# An antibody Fv against an XRE-family transcriptional regulator

The starting design is an antibody Fv that sits across two loops and the adjoining helices of its target, a Nitrobacteraceae transcriptional regulator with an XRE-family helix-turn-helix domain. Every structure here is predicted, and each effect comes from a computed assessment of the interface, not a measurement.

Target: MAKEPRNSPRSVLARNVRRLRLERGYSQEELAAEAKTRQALVSKVEVSDANPTLDSLARLARALGVDLAELFDASRK

Starting design: VH: EVQLVESGGGLVQPGGSLRLSCAASGFTISSYVMHWVRQAPGKGLEWVASIKPSDGATYYADSVKGRFTISADTSKNTAYLQMNSLRAEDTAVYYCARSKGLRPWGFAYWGQGTLVTVSS VL: DIQMTQSPSSLSASVGDRVTITCRASQSVYYLLAWYQQKPGKAPKLLIYSASELQSGVPSRFSGSRSGTDFTLTISSLQPEDFATYYCQQGANQLYTFGQGTKVEIK

Predicted complex (target, then binder):
């Protein structure tokens, strides 16, 4: 597969989920459990290899303690 | 029922050492993050240290970094705080706490505290 | 380093009063803010987590809210058992900083 552009939706999502997860001290499995989803989804999100549903994104944002928009803020490292 | 019981507090001279224990029951510490929080007489709460026993990750407040070591013995379901090079400003009641769920914050469970007095 | 600044440091109020306590974070902590109640000689008690979610067993007169980096604990009608010291705590990183506390006293 071609590499995702840095500011594609999947790349921005990957970067923000990983950053926020590590800031909270979650493993991928712990974040998945808190978000009521599978560890495999979190793993695929973090490598830009997932197209999650809107509801899955909302649960991830809630588990990370942020608004959904924070997951797509391209200005974050 | 979740319970946390601190022990090991006492009177110690500056430069001395103490080891605090937090015996947990009603849950397995390897599934949570365990915390130490202290409160100097008449003062507010200060977070001191945390451990995630499942992977051994530890975190410390700057005020204790290099002097205090948090550890856990999962076979005894007990967390520890080794306090070295104690100073008068370390005088406080030391509380053990556990997070609400898988989240590492929101300390829903607390012990009764154990008093550490650092005085000559 | 995230600092949490509470105001006021103390207040006097009467039973039945509406009491508001604020906590400001030095940077964004998102919704990762908890409130605790502490009575003399006792361990703290969790009241609110995730900025606005009520802990089990806590009366509904307690509520929390967020506006940016400003957080508010509200007691809608103060009861005799609510005279205590209140602390906020951030959980956005693994350093769990507390505010300095707000003492609520009988007027």
């Amino acid at each position: 597969m071609a590499k995702e552009p840095r500011n594609s939706p999947r790349s921005v999502l990957a970067r923000n989920v990983r950053r926020l997860r590590l800031e909270r001290g979650y493993s991928q499995e712990e974040l998945a459990a808190e978000a009521k989803t599978r560890q495999a989804l979190v793993s695929k999100v973090e490598v830009s290899d997932a197209n999650p549903t809107l509801d899955s994104l909302a649960r991830l944002a809630r588990a990370l303690g942020v608004d959904l928009a924070e997951l797509f803020d391209a200005s974050r490292k | 029922e979740v319970q946390l019981v601190e022990s090991g507090g006492g009177l110690v001279q500056p430069g001395g050492s103490l080891r605090l224990s937090c015996a947990a029951s009603g849950f397995t510490i390897s599934s949570y993050v365990m915390h130490w929080v202290r409160q100097a007489p008449g003062k507010g709460l200060e977070w001191v240290a945390s451990i995630k026993p499942s992977d051994g990750a530890t975190y410390y407040a700057d005020s204790v970094k290099g002097r205090f070591t948090i550890s856990a013995d999962t076979s005894k379901n007990t967390a520890y705080l080794q306090m070295n090079s104690l100073r008068a400003e370390d005088t406080a009641v030391y509380y053990c706490a556990r997070s609400k769920g898988l989240r590492p914050w929101g300390f829903a469970y607390w012990g009764q505290g154990t008093l550490v007095t650092v005085s000559s | 380093d995230i600092q949490m600044t509470q105001s006021p440091s103390s207040l006097s109020a009467s039973v039945g009063d509406r009491v508001t306590i604020t906590c400001r974070a030095s940077q964004s902590v998102y919704y990762l803010l908890a409130w605790y109640q502490q009575k003399p000689g006792k361990a703290p008690k969790l009241l609110i987590y995730s900025a606005s979610e009520l802990q089990s067993g806590v009366p509904s007169r307690f509520s929390g809210s967020r506006s940016g980096t400003d957080f508010t604990l509200t007691i809608s009608s103060l009861q005799p058992e609510d005279f205590a010291t209140y602390y906020c705590q951030q959980g956005a990183n693994q350093l769990y900083t507390f505010g300095q506390g707000t003492k609520v006293e009988i007027k």

Binder residues carry H: or L: for the heavy or light chain and are numbered sequentially along each; target residues have no prefix.

The heavy chain meets two glutamates with positive charges, H:Lys52 pairing with Glu30 and H:Arg103 with Glu34. CDR-L1 lies along the loop from Gly65 to Asp67, and L:Glu53 forms a salt bridge with Arg62. CDR-L3 rests against the helix end around Arg24.

## The light-chain loops and the Arg24 patch

Round 1 mutates L:Tyr31 to Lys and L:Gln94 to Leu, and predicted affinity rises. The lysine keeps the tyrosine's backbone hydrogen bond to Gly65 and its packing along the loop, while a salt bridge replaces the hydrogen bond to Asp67. The leucine gives up a hydrogen bond to the Leu22 backbone and lies against Glu23 and Arg24. L:Tyr30 also gains a hydrogen bond to Arg19. Either mutation could be responsible, and both enter the current lead.

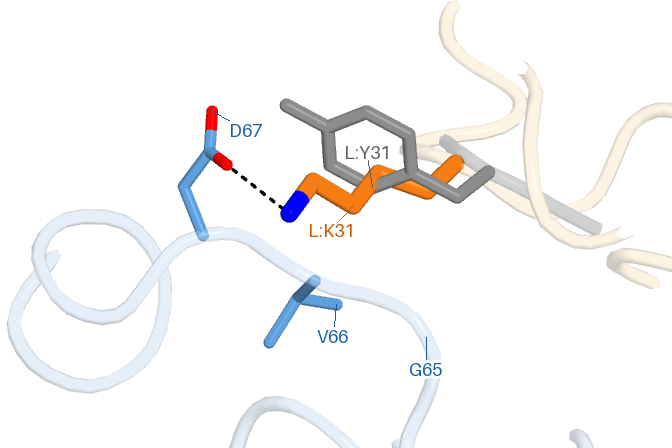
L:Tyr31 to Lys beside Gly65, Val66 and Asp67, with the old side chain gray, the new one orange and target residues blue. Dashes in these pictures mark polar contacts in a single prediction; the text follows the consensus of the predictions, so the two can differ.

In round 2, H:Trp105 to His comes with the reversion of L:Leu94 to Gln; predicted binding is weaker, so neither is kept. The tryptophan rests on Arg24, whereas the smaller histidine finds no stable partner, and H:Arg103 loses its packing against Glu34. The glutamine's hydrogen bond to the Glu23 backbone apparently cannot compensate, though the two effects are not separable.

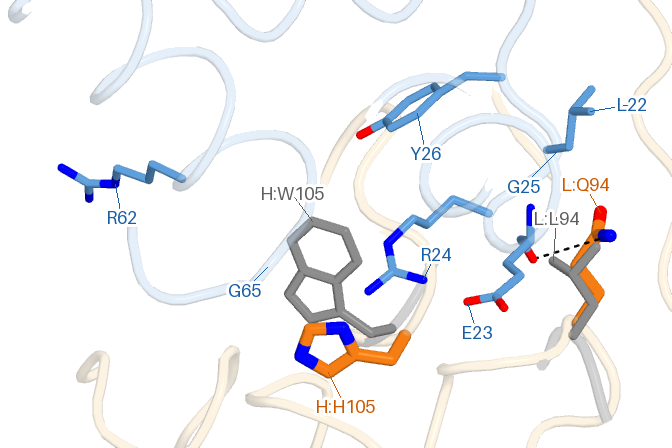
L:Leu94 to Gln and H:Trp105 to His, with Glu23, Arg24 and Gly65.

Round 3, L:Leu32 to Ile, is predicted to strengthen binding and joins the current lead. Both isomers sit against Arg24 and Gly65, so the contacts do not explain the gain. Branching closer to the backbone may simply fit better.

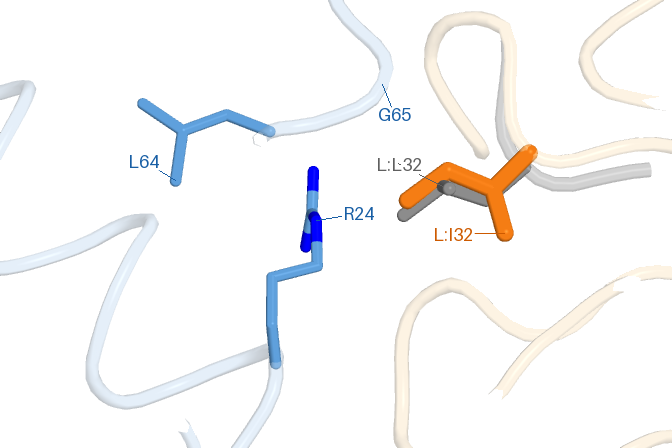
L:Leu32 to Ile near Arg24, Leu64 and Gly65.

## CDR-H3 at Glu34, and CDR-L1 at Leu20

With H:Arg103 to Asp in round 4, predicted affinity falls sharply, and the arginine stays. Its salt bridge gives way to a carboxylate close to that of Glu34, which probably repels it. The aspartate touches Tyr26, but H:Leu102 loses its hold on Glu34 and H:Trp105 trades Arg24 for Arg62.

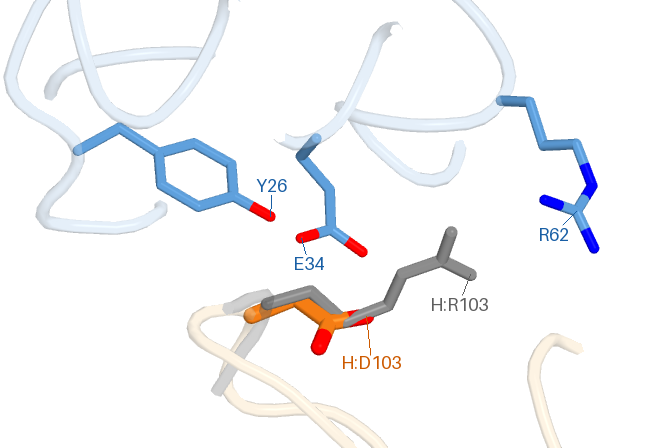
H:Arg103 to Asp, with Tyr26, Glu34 and Arg62.

Round 5 trims L:Tyr30 to Ala, which is predicted to bind worse and is dropped. The tyrosine covers Leu20, Val66 and Glu70 and hydrogen-bonds to Arg19 and Arg76. Alanine only grazes the surface, and presumably a methyl group replaces neither the ring nor its hydroxyl.

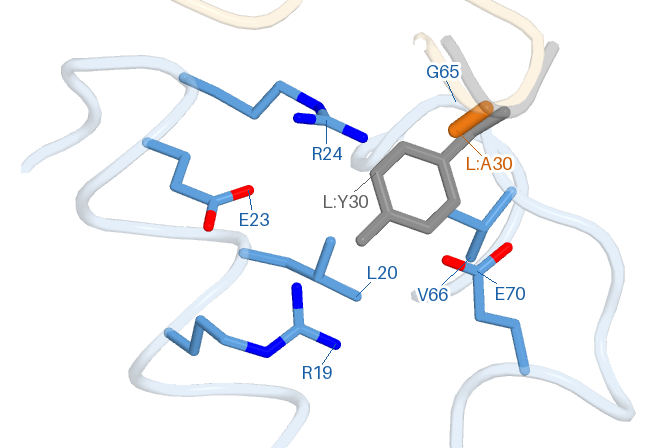
L:Tyr30 to Ala among Arg19, Leu20, Val66 and Glu70.

Round 6 combines H:Ser99 to Phe with H:Trp105 to Arg, and predicted binding is much weaker. Neither residue at H:99 engages the target consistently. The tryptophan's packing across Arg24, Leu64 and Gly65 is exchanged for a positive charge near Arg62, while H:Leu102 leaves Glu34 and L:Ile32 leaves Arg24. Lost packing and repulsion are plausible causes, although the phenylalanine could also distort the loop. Both mutations are discarded.

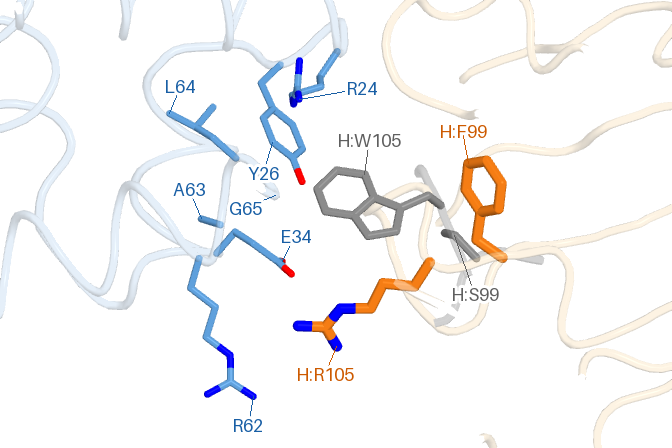
H:Trp105 to Arg and H:Ser99 to Phe, with Arg24, Arg62, Leu64 and Gly65.

H:Pro104 to Asp, in round 7, is predicted to weaken binding, leaving the current lead unchanged. Either residue merely brushes Arg24 and Tyr26. The losses lie elsewhere: H:Trp105 against Leu64, L:Lys31 packing against Gly65, and a salt bridge from framework L:Arg66 to Glu70. Proline may matter because it restrains the loop's shape.

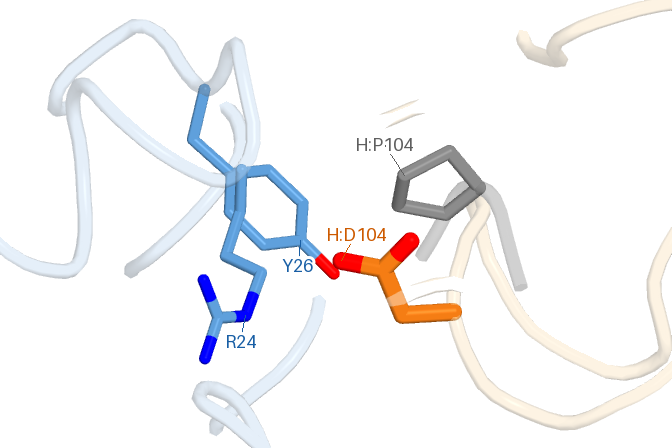
H:Pro104 to Asp beside Arg24 and Tyr26.

Round 8 takes H:Arg103 to Ser; predicted affinity falls and the mutation is set aside. Serine hydrogen-bonds to Tyr26 and Glu34, but in this setting those neutral bonds seem worth less than the arginine's salt bridge and packing.

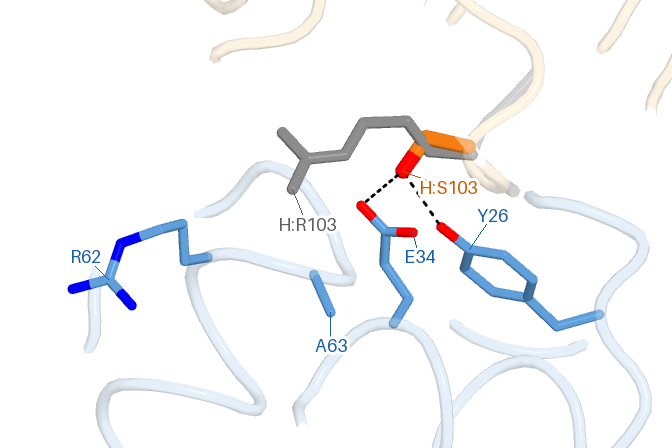
H:Arg103 to Ser near Tyr26, Glu34, Arg62 and Ala63.

## CDR-L3 at the helix end

After L:Ala92 to Gln in round 9, predicted binding is much stronger. Alanine bonds to Arg24 through its backbone alone, whereas glutamine hydrogen-bonds to both Glu23 and Arg24. An amide can donate and accept hydrogen bonds, which probably suits this adjacent acid and base. The current lead takes on the glutamine.

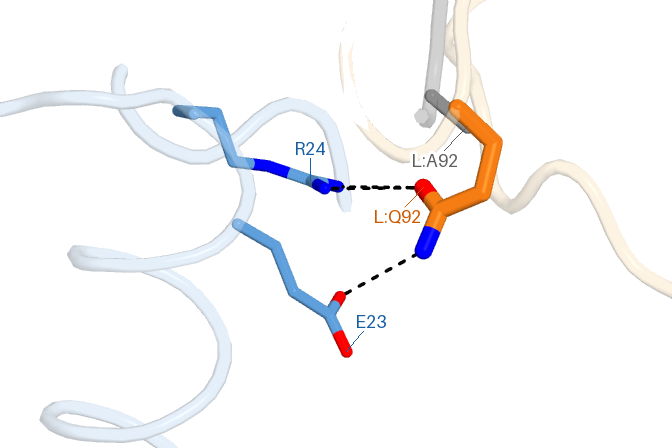
L:Ala92 to Gln beside Glu23 and Arg24.

## The CDR-H3 tip and the Gly65 loop

Round 10 pairs H:Leu102 to Tyr with L:Ile32 to Pro, a variant predicted to bind far worse and not retained. In the current lead, the leucine holds Glu34 by packing and a backbone hydrogen bond, and the isoleucine touches Arg24 and Gly65. The mutant cannot be placed reliably on the target, so its contacts cannot be read. Proline might distort CDR-L1, but neither mutation is isolated.

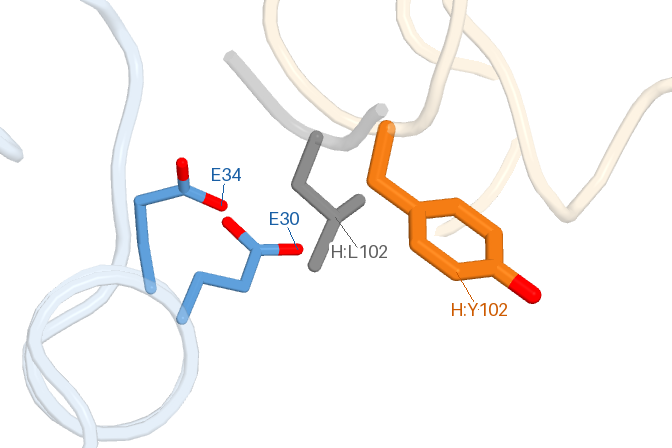
H:Leu102 to Tyr, with Glu30 and Glu34.

Round 11 tries H:Leu102 to Met, and predicted affinity is essentially unchanged, so leucine remains. Methionine preserves the backbone bond to Glu34 and extends its packing to Tyr26 and Glu30. Touching more of this surface seems to bring little by itself.

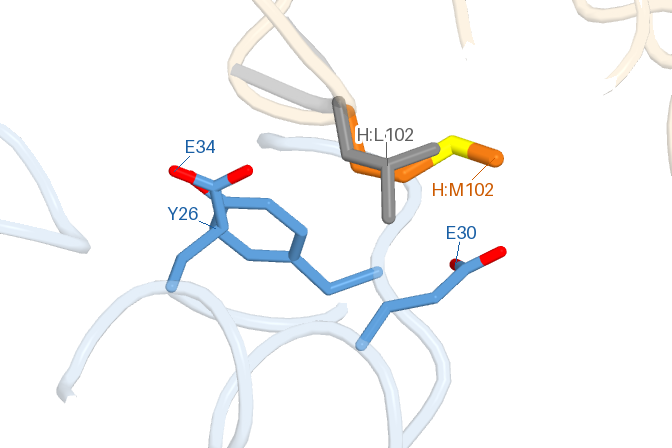
H:Leu102 to Met near Tyr26, Glu30 and Glu34.

In round 12, H:Pro53 to Thr and H:Arg103 to Gly together leave predicted binding about level, and neither is adopted. H:53 has no lasting target contact either way. Glycine forfeits the Glu34 salt bridge, but H:Trp105 now hydrogen-bonds to Glu34 and moves from Arg24 and Leu64 onto Ala63, while H:Pro104 settles against Arg24. Glycine's flexibility may permit a compensating rearrangement that serine and aspartate do not, though the threonine could contribute.

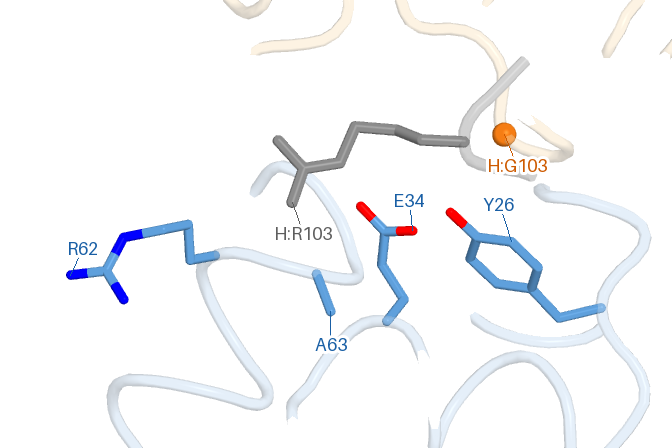
H:Arg103 to Gly, with Tyr26, Glu34, Arg62 and Ala63.

Round 13 mutates L:Tyr30 to Leu, and predicted affinity falls steeply. Leucine keeps only Val66, losing Leu20, Glu70 and the hydrogen bond to Arg19. L:Gln92 also loses its bonds to Glu23 and Arg24. As with alanine, the tyrosine's reach and hydroxyl appear to be missed, and it stays in place.

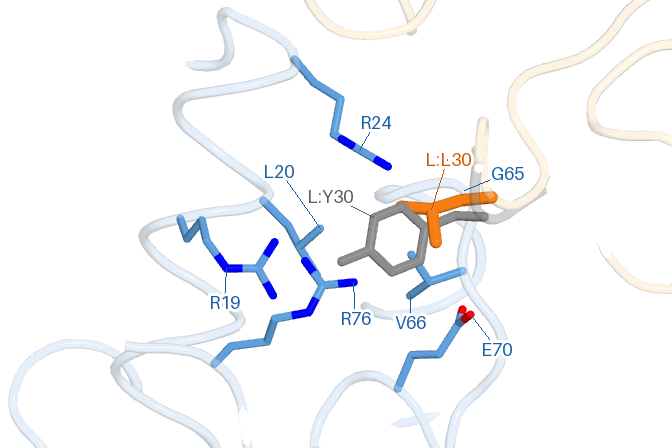
L:Tyr30 to Leu among Arg19, Leu20, Val66 and Glu70.

Round 14 brings L:Lys31 to Thr and L:Ile32 to Asn, which together are predicted to weaken binding greatly and are rejected. Both new residues hydrogen-bond to the backbone of the Gly65 loop, but the Asp67 salt bridge and the isoleucine's packing disappear. Polar groups pay a price for shedding water, so the added bonds may not repay those losses.

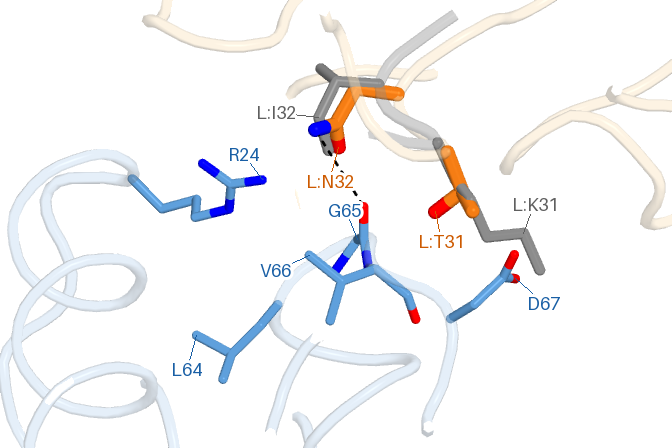
L:Lys31 to Thr and L:Ile32 to Asn, with Arg24, Gly65, Val66 and Asp67.

With L:Lys31 to Asn in round 15, predicted affinity holds roughly steady, and lysine is kept. Asparagine retains the backbone bond to Gly65, lies against Gly65 and Val66, and meets Asp67 with a hydrogen bond. A positive charge therefore seems dispensable here.

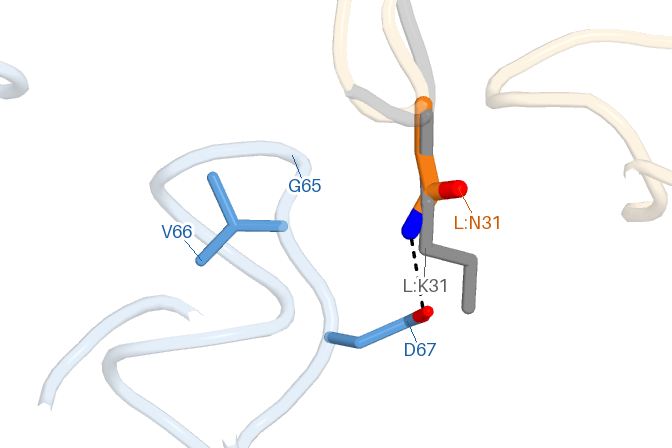
L:Lys31 to Asn beside Gly65, Val66 and Asp67.

## The whole interface

The best design is the one from round 9, carrying L:Tyr31 to Lys, L:Leu32 to Ile, L:Ala92 to Gln and L:Gln94 to Leu, with the heavy chain unchanged. Its interface is modelled confidently, and it is predicted to bind far better than the start.

Final design: VH: EVQLVESGGGLVQPGGSLRLSCAASGFTISSYVMHWVRQAPGKGLEWVASIKPSDGATYYADSVKGRFTISADTSKNTAYLQMNSLRAEDTAVYYCARSKGLRPWGFAYWGQGTLVTVSS VL: DIQMTQSPSSLSASVGDRVTITCRASQSVYKILAWYQQKPGKAPKLLIYSASELQSGVPSRFSGSRSGTDFTLTISSLQPEDFATYYCQQGQNLLYTFGQGTKVEIK

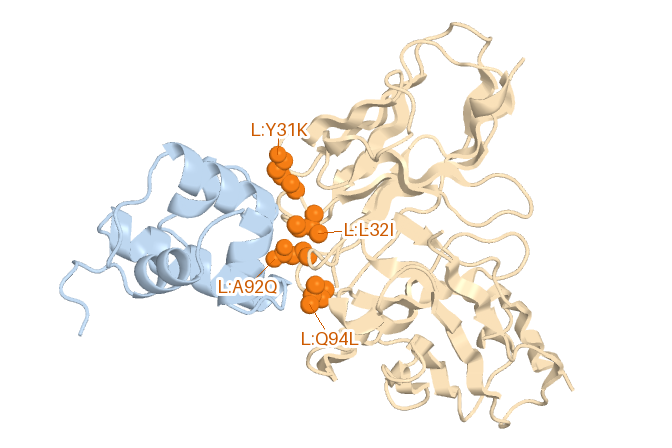
The final complex, with the target pale blue, the binder pale orange and side chains that differ from the start as orange spheres.

On the light chain, the predictions favor glutamine at L:92 to bond with Glu23 and Arg24, tyrosine at L:30 to cover Leu20 and Val66 while reaching Arg19, and nonpolar isoleucine at L:32 against Arg24 and Gly65. L:31 can be lysine or asparagine, both of which engage Asp67 and keep the backbone bond to Gly65. Leucine at L:94 is supported only by paired mutations.

On the heavy chain, they favor keeping leucine or methionine at H:102, proline at H:104 and, on paired evidence, tryptophan at H:105. Arginine at H:103 suits Glu34, although a glycine variant with rearranged contacts does about as well. They argue against placing like charges near Glu34 or, less certainly, Arg62, against shrinking the aromatic side chains at L:30 and H:105, and against trading established packing for extra hydrogen bonds.